# Nanobody substitutions against a heptose phosphate guanylyltransferase

Target, bacterial D-glycero-alpha-D-manno-heptose 1-phosphate guanylyltransferase: MKAMVLCAGFGTRLGALTRETPKPMLPLAGRPVLDYVLRHLARHGFDDIVVNLHFRPEMIRDYCGDGSRFGVNLTYSYEIEPLGTAGAVRAAADHFRGGSFLVQYGDVLTAHDFGALRAAHAERGALATILTHRRARSNSVVVVGADERVERFLERPTEEERRGVDSDRVFSGVLLAEPEVLDLIPPTGPRDFPRDVFPAVVGAGRLYAHPLNGYRCAIDSPERLAAAEAAVRDGLVG

Starting nanobody, numbered sequentially along the chain: QVQLVETGGGLVQPGGSLRLSCTASGFTLSGKDMTWYRQAPGKQRELVAVISKNGGITNYTDSVRGRFTISRDNTKNMVYLQMNSLKPEDTAVYYCNVWPGDSWGQGTQVTVSS

This is the structural model for those sequences.
Amino acid sequence: MKAMVLCAGFGTRLGALTRETPKPMLPLAGRPVLDYVLRHLARHGFDDIVVNLHFRPEMIRDYCGDGSRFGVNLTYSYEIEPLGTAGAVRAAADHFRGGSFLVQYGDVLTAHDFGALRAAHAERGALATILTHRRARSNSVVVVGADERVERFLERPTEEERRGVDSDRVFSGVLLAEPEVLDLIPPTGPRDFPRDVFPAVVGAGRLYAHPLNGYRCAIDSPERLAAAEAAVRDGLVG
Amino acid sequence: QVQLVETGGGLVQPGGSLRLSCTASGFTLSGKDMTWYRQAPGKQRELVAVISKNGGITNYTDSVRGRFTISRDNTKNMVYLQMNSLKPEDTAVYYCNVWPGDSWGQGTQVTVSS
């Protein structure tokens, strides 16, 4: 089964830690974040993986090689100009036209059962299913209705847009999608799934949520990096 | 001997087309990501296009997107750059390369002039 791992972002909130090192290459208990991500995908049958690159691409490519050390096949997509999360998938569209595919943010660690995500996606006939977790305050809010259908996706909402919204569900940086989603990505410019794609899938009535079960961390601050290190040492992920 | 040889350059009028070819000898292109660069007089060499090892993924610099197409034929050990709607700004020596290779061929001159 096919996946894309998104590794083209900068980690500006991590300061000096990411000055010369891409965020997915930051070490956790002696191995890069990306090592854990790729091994988790392989365990769940995602063995045909595209990794996009922009900042210091040689560091990722020299470590990961052709993917054989993880039991996967890696294809690299070097972004001369950064494309955003959905723009990266658009650049690899021909790779993903053959069936369902997973997209994972390269700085997200999780122990979630991706087999359960796949089963939920298929059962509902979803166009896309997003992994969600609960968080009291967030820049995004997922409003779900019956059977986990997403009724509204609010990315960086204004205070007026937030008014009357009673949800603590947020996007976890993992989605499973059908090839038809590729046609919903605007054809030019940098594009992101939360801003540029998910609203169209909601409008079609075919975006579903799937609640996270188990460990998850986005490595986007020194505090979260330290917590992820502890979680790896404690066997919660890895 | 490992070599990359660029061909297909020439003089063309604005709005014209050219197809550049890159032939590898002494090694195979299979399993390697390939690139086209260009260098205009007095300018730094710039990356123009990238193609993945299996040909399924291509990326371009913004100034050529929609006008240039990179492609490959691994059975012929070749990479191509189809250049359409050429502009005077595209005048440069064009080079192909393996990524992450560090050897350069002689390049091929493209001149867009009335």
């Amino acid at each position: 089964m096919k996946a894309m791992v998104l590794c083209a972002g900068f980690g500006t909130r991590l300061g000096a830690l990411t000055r010369e090192t891409p965020k997915p290459m930051l070490p956790l208990a002696g191995r890069p974040v990306l090592d854990y991500v790729l091994r988790h995908l392989a365990r769940h049958g995602f063995d045909d993986i595209v990794v996009n690159l922009h900042f210091r691409p040689e560091m990722i490519r020299d470590y990961c090689g052709d993917g054989s050390r993880f039991g996967v096949n890696l294809t690299y997509s070097y972004e001369i100009e950064p494309l955003g999360t959905a723009g990266a998938v658009r650049a690899a569209a021909d790779h993903f036209r053959g069936g369902s595919f997973l997209v994972q943010y390269g700085d997200v660690l999780t122990a979630h059962d991706f087999g359960a995500l796949r089963a939920a996606h298929a059962e509902r006939g979803a166009l896309a299913t997003i992994l969600t977790h609960r968080r009291a305050r967030s820049n995004s809010v997922v409003v779900v209705g019956a059977d986990e259908r997403v009724e509204r996706f609010l990315e960086r909402p204004t205070e007026e847009e937030r008014r009357g919204v009673d949800s603590d569900r947020v996007f976890s940086g993992v989605l499973l999608a059908e090839p038809e989603v590729l046609d919903l990505i605007p054809p030019t410019g940098p594009r992101d799934f939360p801003r540029d794609v998910f609203p169209a899938v909601v409008g079609a009535g075919r975006l579903y949520a799937h609640p996270l079960n188990g460990y998850r961390c986005a490595i986007d601050s020194p505090e979260r990096l330290a917590a992820a290190e502890a979680a790896v040492r404690d066997g919660l992920v890895g | 001997q490992v070599q990359l040889v660029e061909t297909g350059g020439g003089l063309v009028q604005p709005g014209g087309s050219l197809r550049l070819s890159c032939t590898a000898s002494g090694f195979t292109l299979s399993g390697k990501d390939m690139t086209w660069y260009r260098q205009a007089p007095g300018k730094q060499r710039e990356l123009v296009a990238v193609i993945s090892k299996n040909g399924g993924i291509t990326n371009y610099t913004d100034s050529v997107r929609g006008r240039f197409t990179i492609s490959r034929d691994n059975t012929k050990n070749m990479v191509y750059l189809q250049m359409n709607s050429l502009k005077p700004e595209d005048t440069a020596v064009y080079y192909c390369n393996v990524w992450p290779g560090d050897s350069w061929g002689q390049g091929t001159q493209v001149t867009v002039s009335s």

All structures and binding effects described here were computed, and none was measured experimentally.

## Hydrophobic contacts of CDR2 and CDR3

V50M with P100Q was predicted to be a large loss for binding relative to the starting design. Binder Val50 had rested against target Tyr78 and Ile80, and binder Pro100 against target Arg61. The variant could not be placed reliably. Methionine may have crowded its site, or glutamine loosened CDR3.

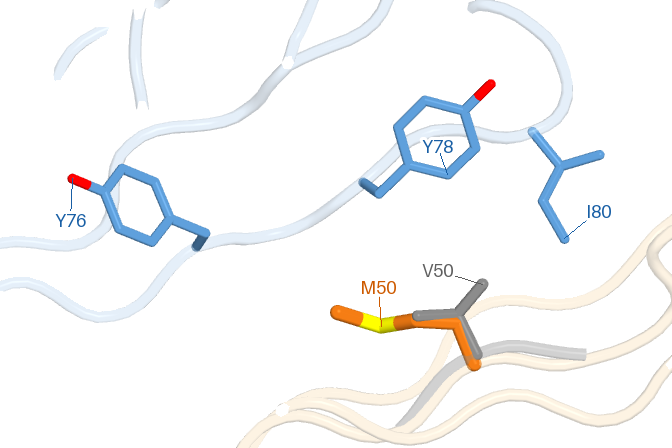
V50M beside target Tyr76, Tyr78 and Ile80, with the old side chain gray, the new one orange and target residues blue. Throughout, dashed lines are the polar contacts of just the one model drawn; the text goes by what most predictions agree on, which may be fewer bonds.

The binder bearing K53I and W99D was predicted to engage the target far less tightly than the current lead, still the starting design. Binder Lys53 had hydrogen-bonded to the backbone of target Leu74, which an isoleucine side chain cannot do. Binder Trp99 had covered target Leu53, Pro57, Arg61 and Tyr78, a surface too broad for aspartate. No dependable binding mode emerged.

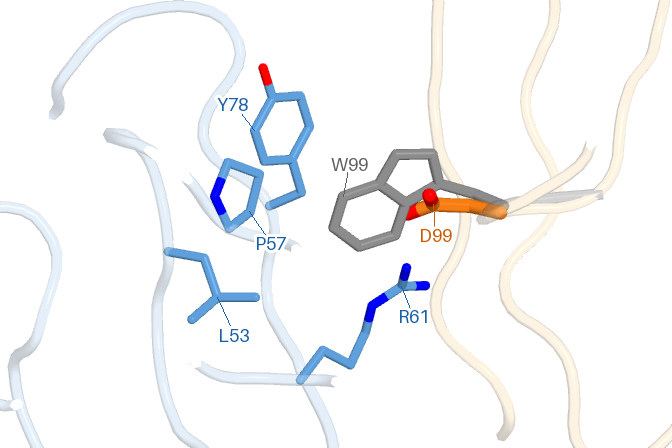
W99D laid onto the earlier pose, with target Leu53, Pro57, Arg61 and Tyr78.

For I57S with P100G, computed binding was much weaker than that of the current lead. Binder Ile57 had nestled against target Val50, Ser77 and Ala92. Serine offered less nonpolar surface, while glycine removed the proline ring beside target Arg61. Either could explain why the variant's position was uncertain.

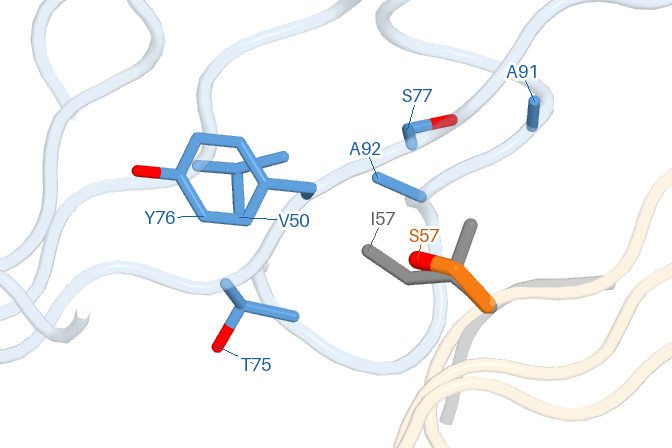
I57S laid onto the earlier pose, near target Val50, Ser77 and Ala92.

## CDR2 residues 52 to 57 and the target surface around Asp94

Modeled together, K32E and G56L appeared to enhance binding, and this variant became the current lead. Binder Gly56 had only grazed target Ala91 and Asp94, whereas Leu56 lay against Asp94. In CDR1, Lys32 had made no lasting contact, and Glu32 just reached target Arg61. Added packing and a complementary charge were both plausible contributors.

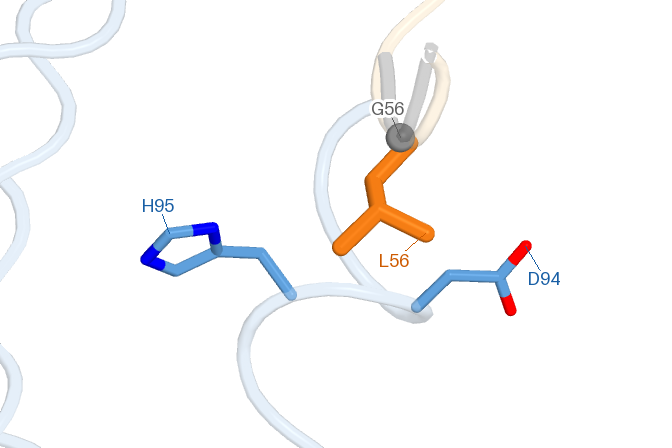
G56L beside target Asp94 and His95.

After K53V and N54S, the binder showed a large loss in predicted affinity relative to the current lead. Binder Lys53 had bonded to the target Leu74 backbone, and binder Asn54 had brushed target Thr75 and His95. Neither shorter replacement kept a steady contact, suggesting that this stretch needed reach and a hydrogen-bond donor.

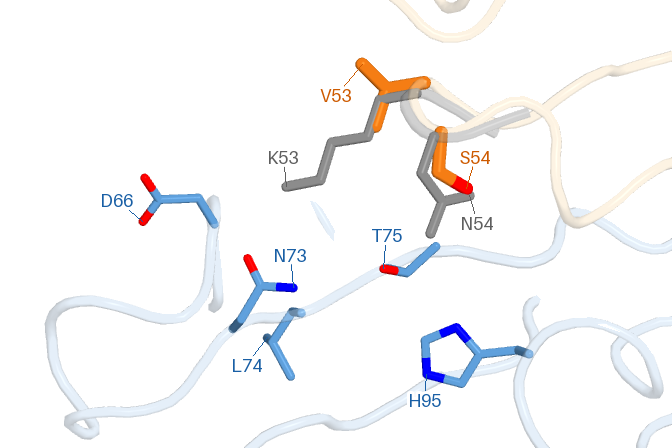
K53V and N54S near target Leu74, Thr75 and His95.

Applied to the current lead, S52M with L56I was predicted to be highly detrimental to binding. Binder Ser52 had skimmed target Thr75 and Tyr76. Met52 packed against target Tyr76 and Tyr78, but Ile56 retained little of leucine's contact with target Asp94.

Elsewhere, binder Asp62 gained a backbone hydrogen bond to target Glu81. However, binder Lys53 lost its bond to target Leu74, binder Ile57 lost target Val50, and binder Trp99 lost target Leu53. The added bulk or altered branching may have shifted the binder away from its established contacts.

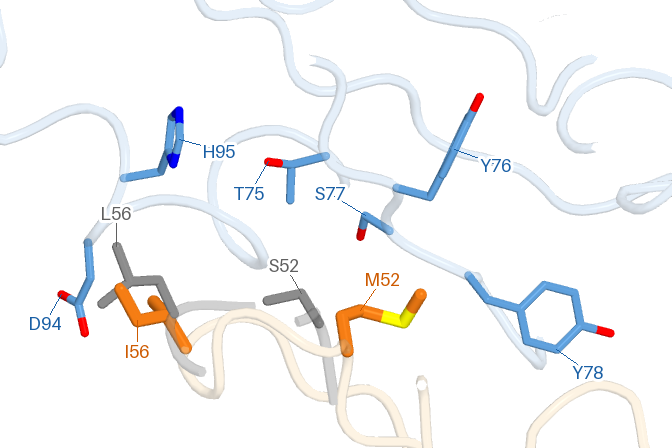
S52M and L56I near target Tyr76, Tyr78 and Asp94.

S52H with L56M also amounted to a large predicted loss for binding, and no convincing complex formed. Histidine, like methionine, may have been too large for the space binder Ser52 occupied beside target Thr75 and Tyr76. The exchange of binder Leu56 for a more flexible chain at target Asp94 could also have contributed.

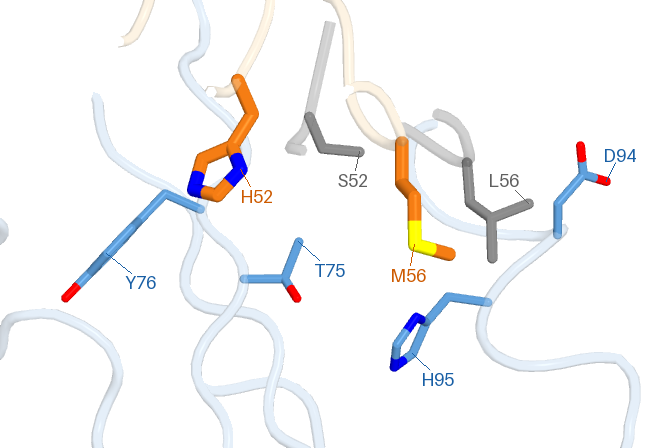
L56M and S52H near target Thr75, Tyr76, Asp94 and His95.

The binder carrying K53G and I57D was expected to hold the target far less tightly than the current lead. Glycine removed the side chain that bonded to target Leu74. Aspartate introduced a charge where binder Ile57 had met target Val50, Ser77 and Ala92, probably a poor setting for it. The variant's orientation remained unresolved.

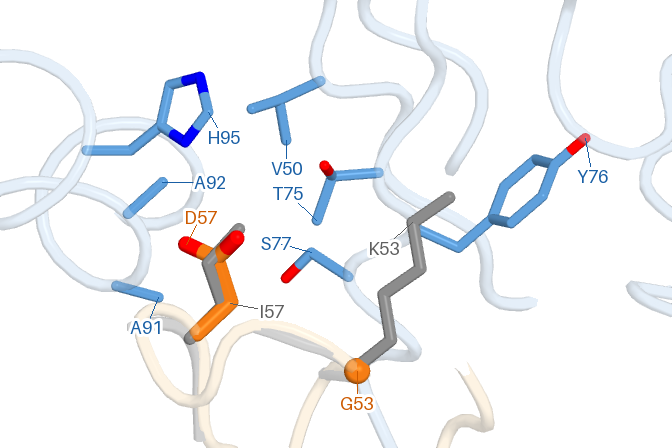
I57D and K53G laid onto the earlier pose, near target Val50, Thr75, Ser77 and Ala92.

## The surface around target Tyr78

For T58P with W99Y, predicted binding was stronger than that of the current lead, and both substitutions were carried forward. Binder Pro58, like threonine, made only glancing contact with target Ala91, but the adjacent binder Ile57 now also packed against target His95. Binder Tyr99 gave up tryptophan's contacts with target Leu53 and Pro57, kept Arg61 and Tyr78, and made a backbone hydrogen bond to Arg61. Proline may have stiffened CDR2 in a useful shape, although its effect was not isolated.

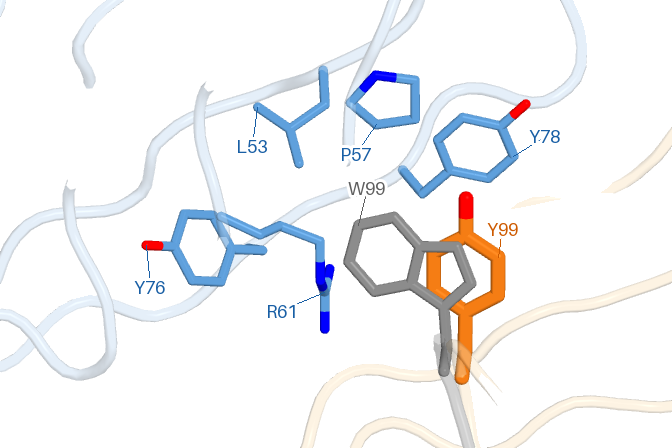
W99Y among target Leu53, Pro57, Arg61 and Tyr78.

In the model, V50M with N59V appeared to impair binding severely, leaving no reliable placement. Binder Asn59 had packed against target Tyr78 and hydrogen-bonded to its backbone and to target Ser77. A valine side chain could make neither bond. Binder Val50, against target Tyr78 and Ile80, was again replaced by a longer residue, but only as part of a pair.

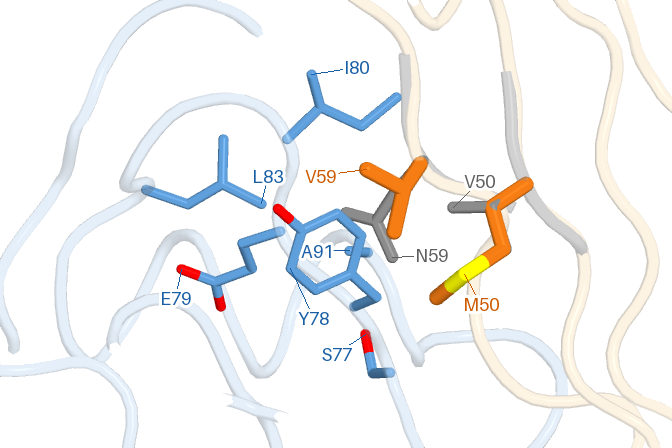
N59V and V50M laid onto the earlier pose, near target Ser77, Tyr78 and Ile80.

Following L56A and Y99N, computed affinity fell far below that of the current lead. Binder Leu56 had by now covered target Asp94 and His95, whereas alanine reached only His95. Binder Asn99 scarcely met target Arg61 and Tyr78 and lacked the backbone bond that Tyr99 had made. Both smaller residues probably buried too little surface.

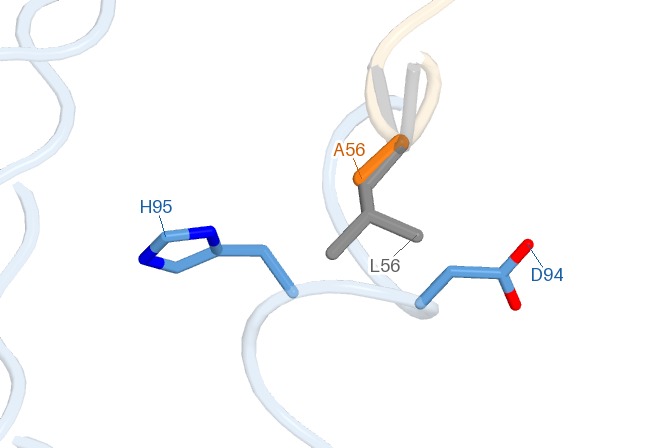
L56A beside target Asp94 and His95.

## The target Arg61 and Ala92 regions

L29F with Y99W was predicted to be beneficial for binding, and this variant became the current lead. Restored binder Trp99 again spanned target Leu53, Pro57, Arg61 and Tyr78, keeping the backbone bond to Arg61. Binder Glu32 also formed a salt bridge with that arginine. Neither leucine nor phenylalanine at CDR1 position 29 touched the target steadily, so contacts did not explain any contribution from L29F. The larger ring at 99 may have helped, but the reverse substitution had also accompanied a gain.

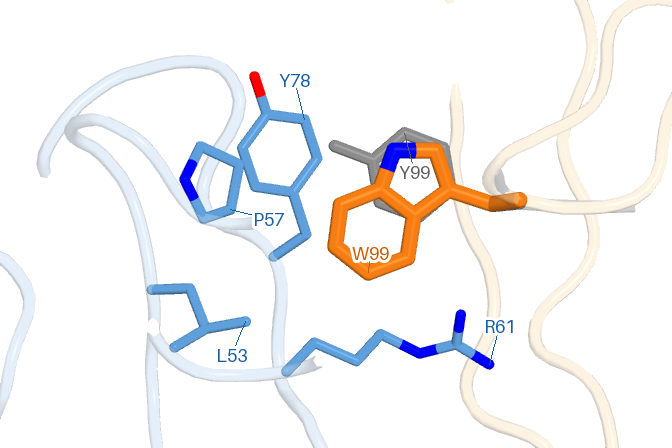
Y99W among target Leu53, Pro57, Arg61 and Tyr78.

I57Y with W99Y represented a large predicted loss for binding against the current lead, with no well-defined complex. Binder Ile57 had fitted among target Val50, Ser77, Ala92 and His95, and binder Trp99 had covered the patch around target Arg61. Because Tyr99 had been accommodated earlier, crowding by the ring at 57 was the likelier cause.

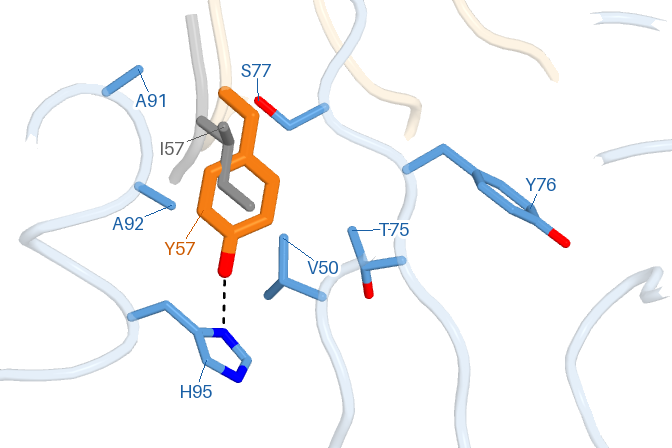
I57Y near target Val50, Ser77, Ala92 and His95.

The binder bearing E32D and I57N was modeled as engaging the target far less tightly than the current lead, and it could not be positioned with certainty. Aspartate kept the charge of binder Glu32 but may have been too short to reach target Arg61. Asparagine put a polar amide where binder Ile57 had packed against target Val50, Ser77, Ala92 and His95.

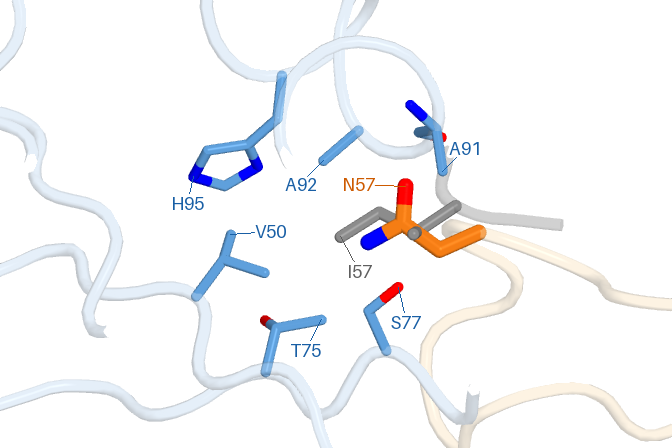
I57N near target Val50, Ser77, Ala92 and His95.

## The interface as a whole

The best design carried L29F, K32E, G56L and T58P, with tryptophan restored at 99. Its predicted binding was far stronger than that of the starting design, and its interface was modeled with confidence.

Final sequence: QVQLVETGGGLVQPGGSLRLSCTASGFTFSGEDMTWYRQAPGKQRELVAVISKNGLIPNYTDSVRGRFTISRDNTKNMVYLQMNSLKPEDTAVYYCNVWPGDSWGQGTQVTVSS

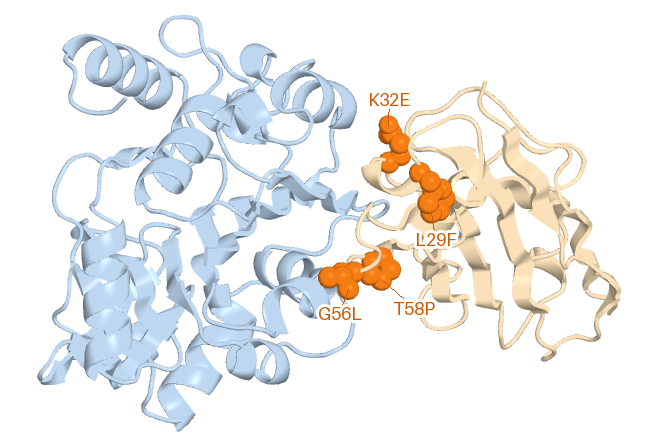
The final complex, with the target pale blue, the binder pale orange and side chains differing from the start as orange spheres.

Because substitutions came in pairs, preferences at single positions remained inferences. The predictions favored a large aromatic residue at binder position 99, over target Arg61 and Tyr78, with binder Glu32 pairing with the arginine. They also favored compact hydrophobic side chains: binder Leu47 and Val50 against target Tyr78 and Ile80, binder Leu56 over target Asp94 and His95, and binder Ile57 beside target Val50 and Ala92, followed by binder Pro58.

The favored polar anchors were binder Lys53, bonded to the target Leu74 backbone, and binder Asn59, bonded to target Ser77 and the Tyr78 backbone. Binder Asn54 and Thr61 added hydrogen bonds to target His95 and Glu81, respectively. Binder Asp62 remained near the like-charged target Glu81 and was never varied.

On the binder, the predictions argued against added bulk at 50 or 52, polar or aromatic residues at 57, and small residues at 56 or 99. They also disfavored removing the hydrogen-bonding side chains at 53 and 59 or replacing Pro100.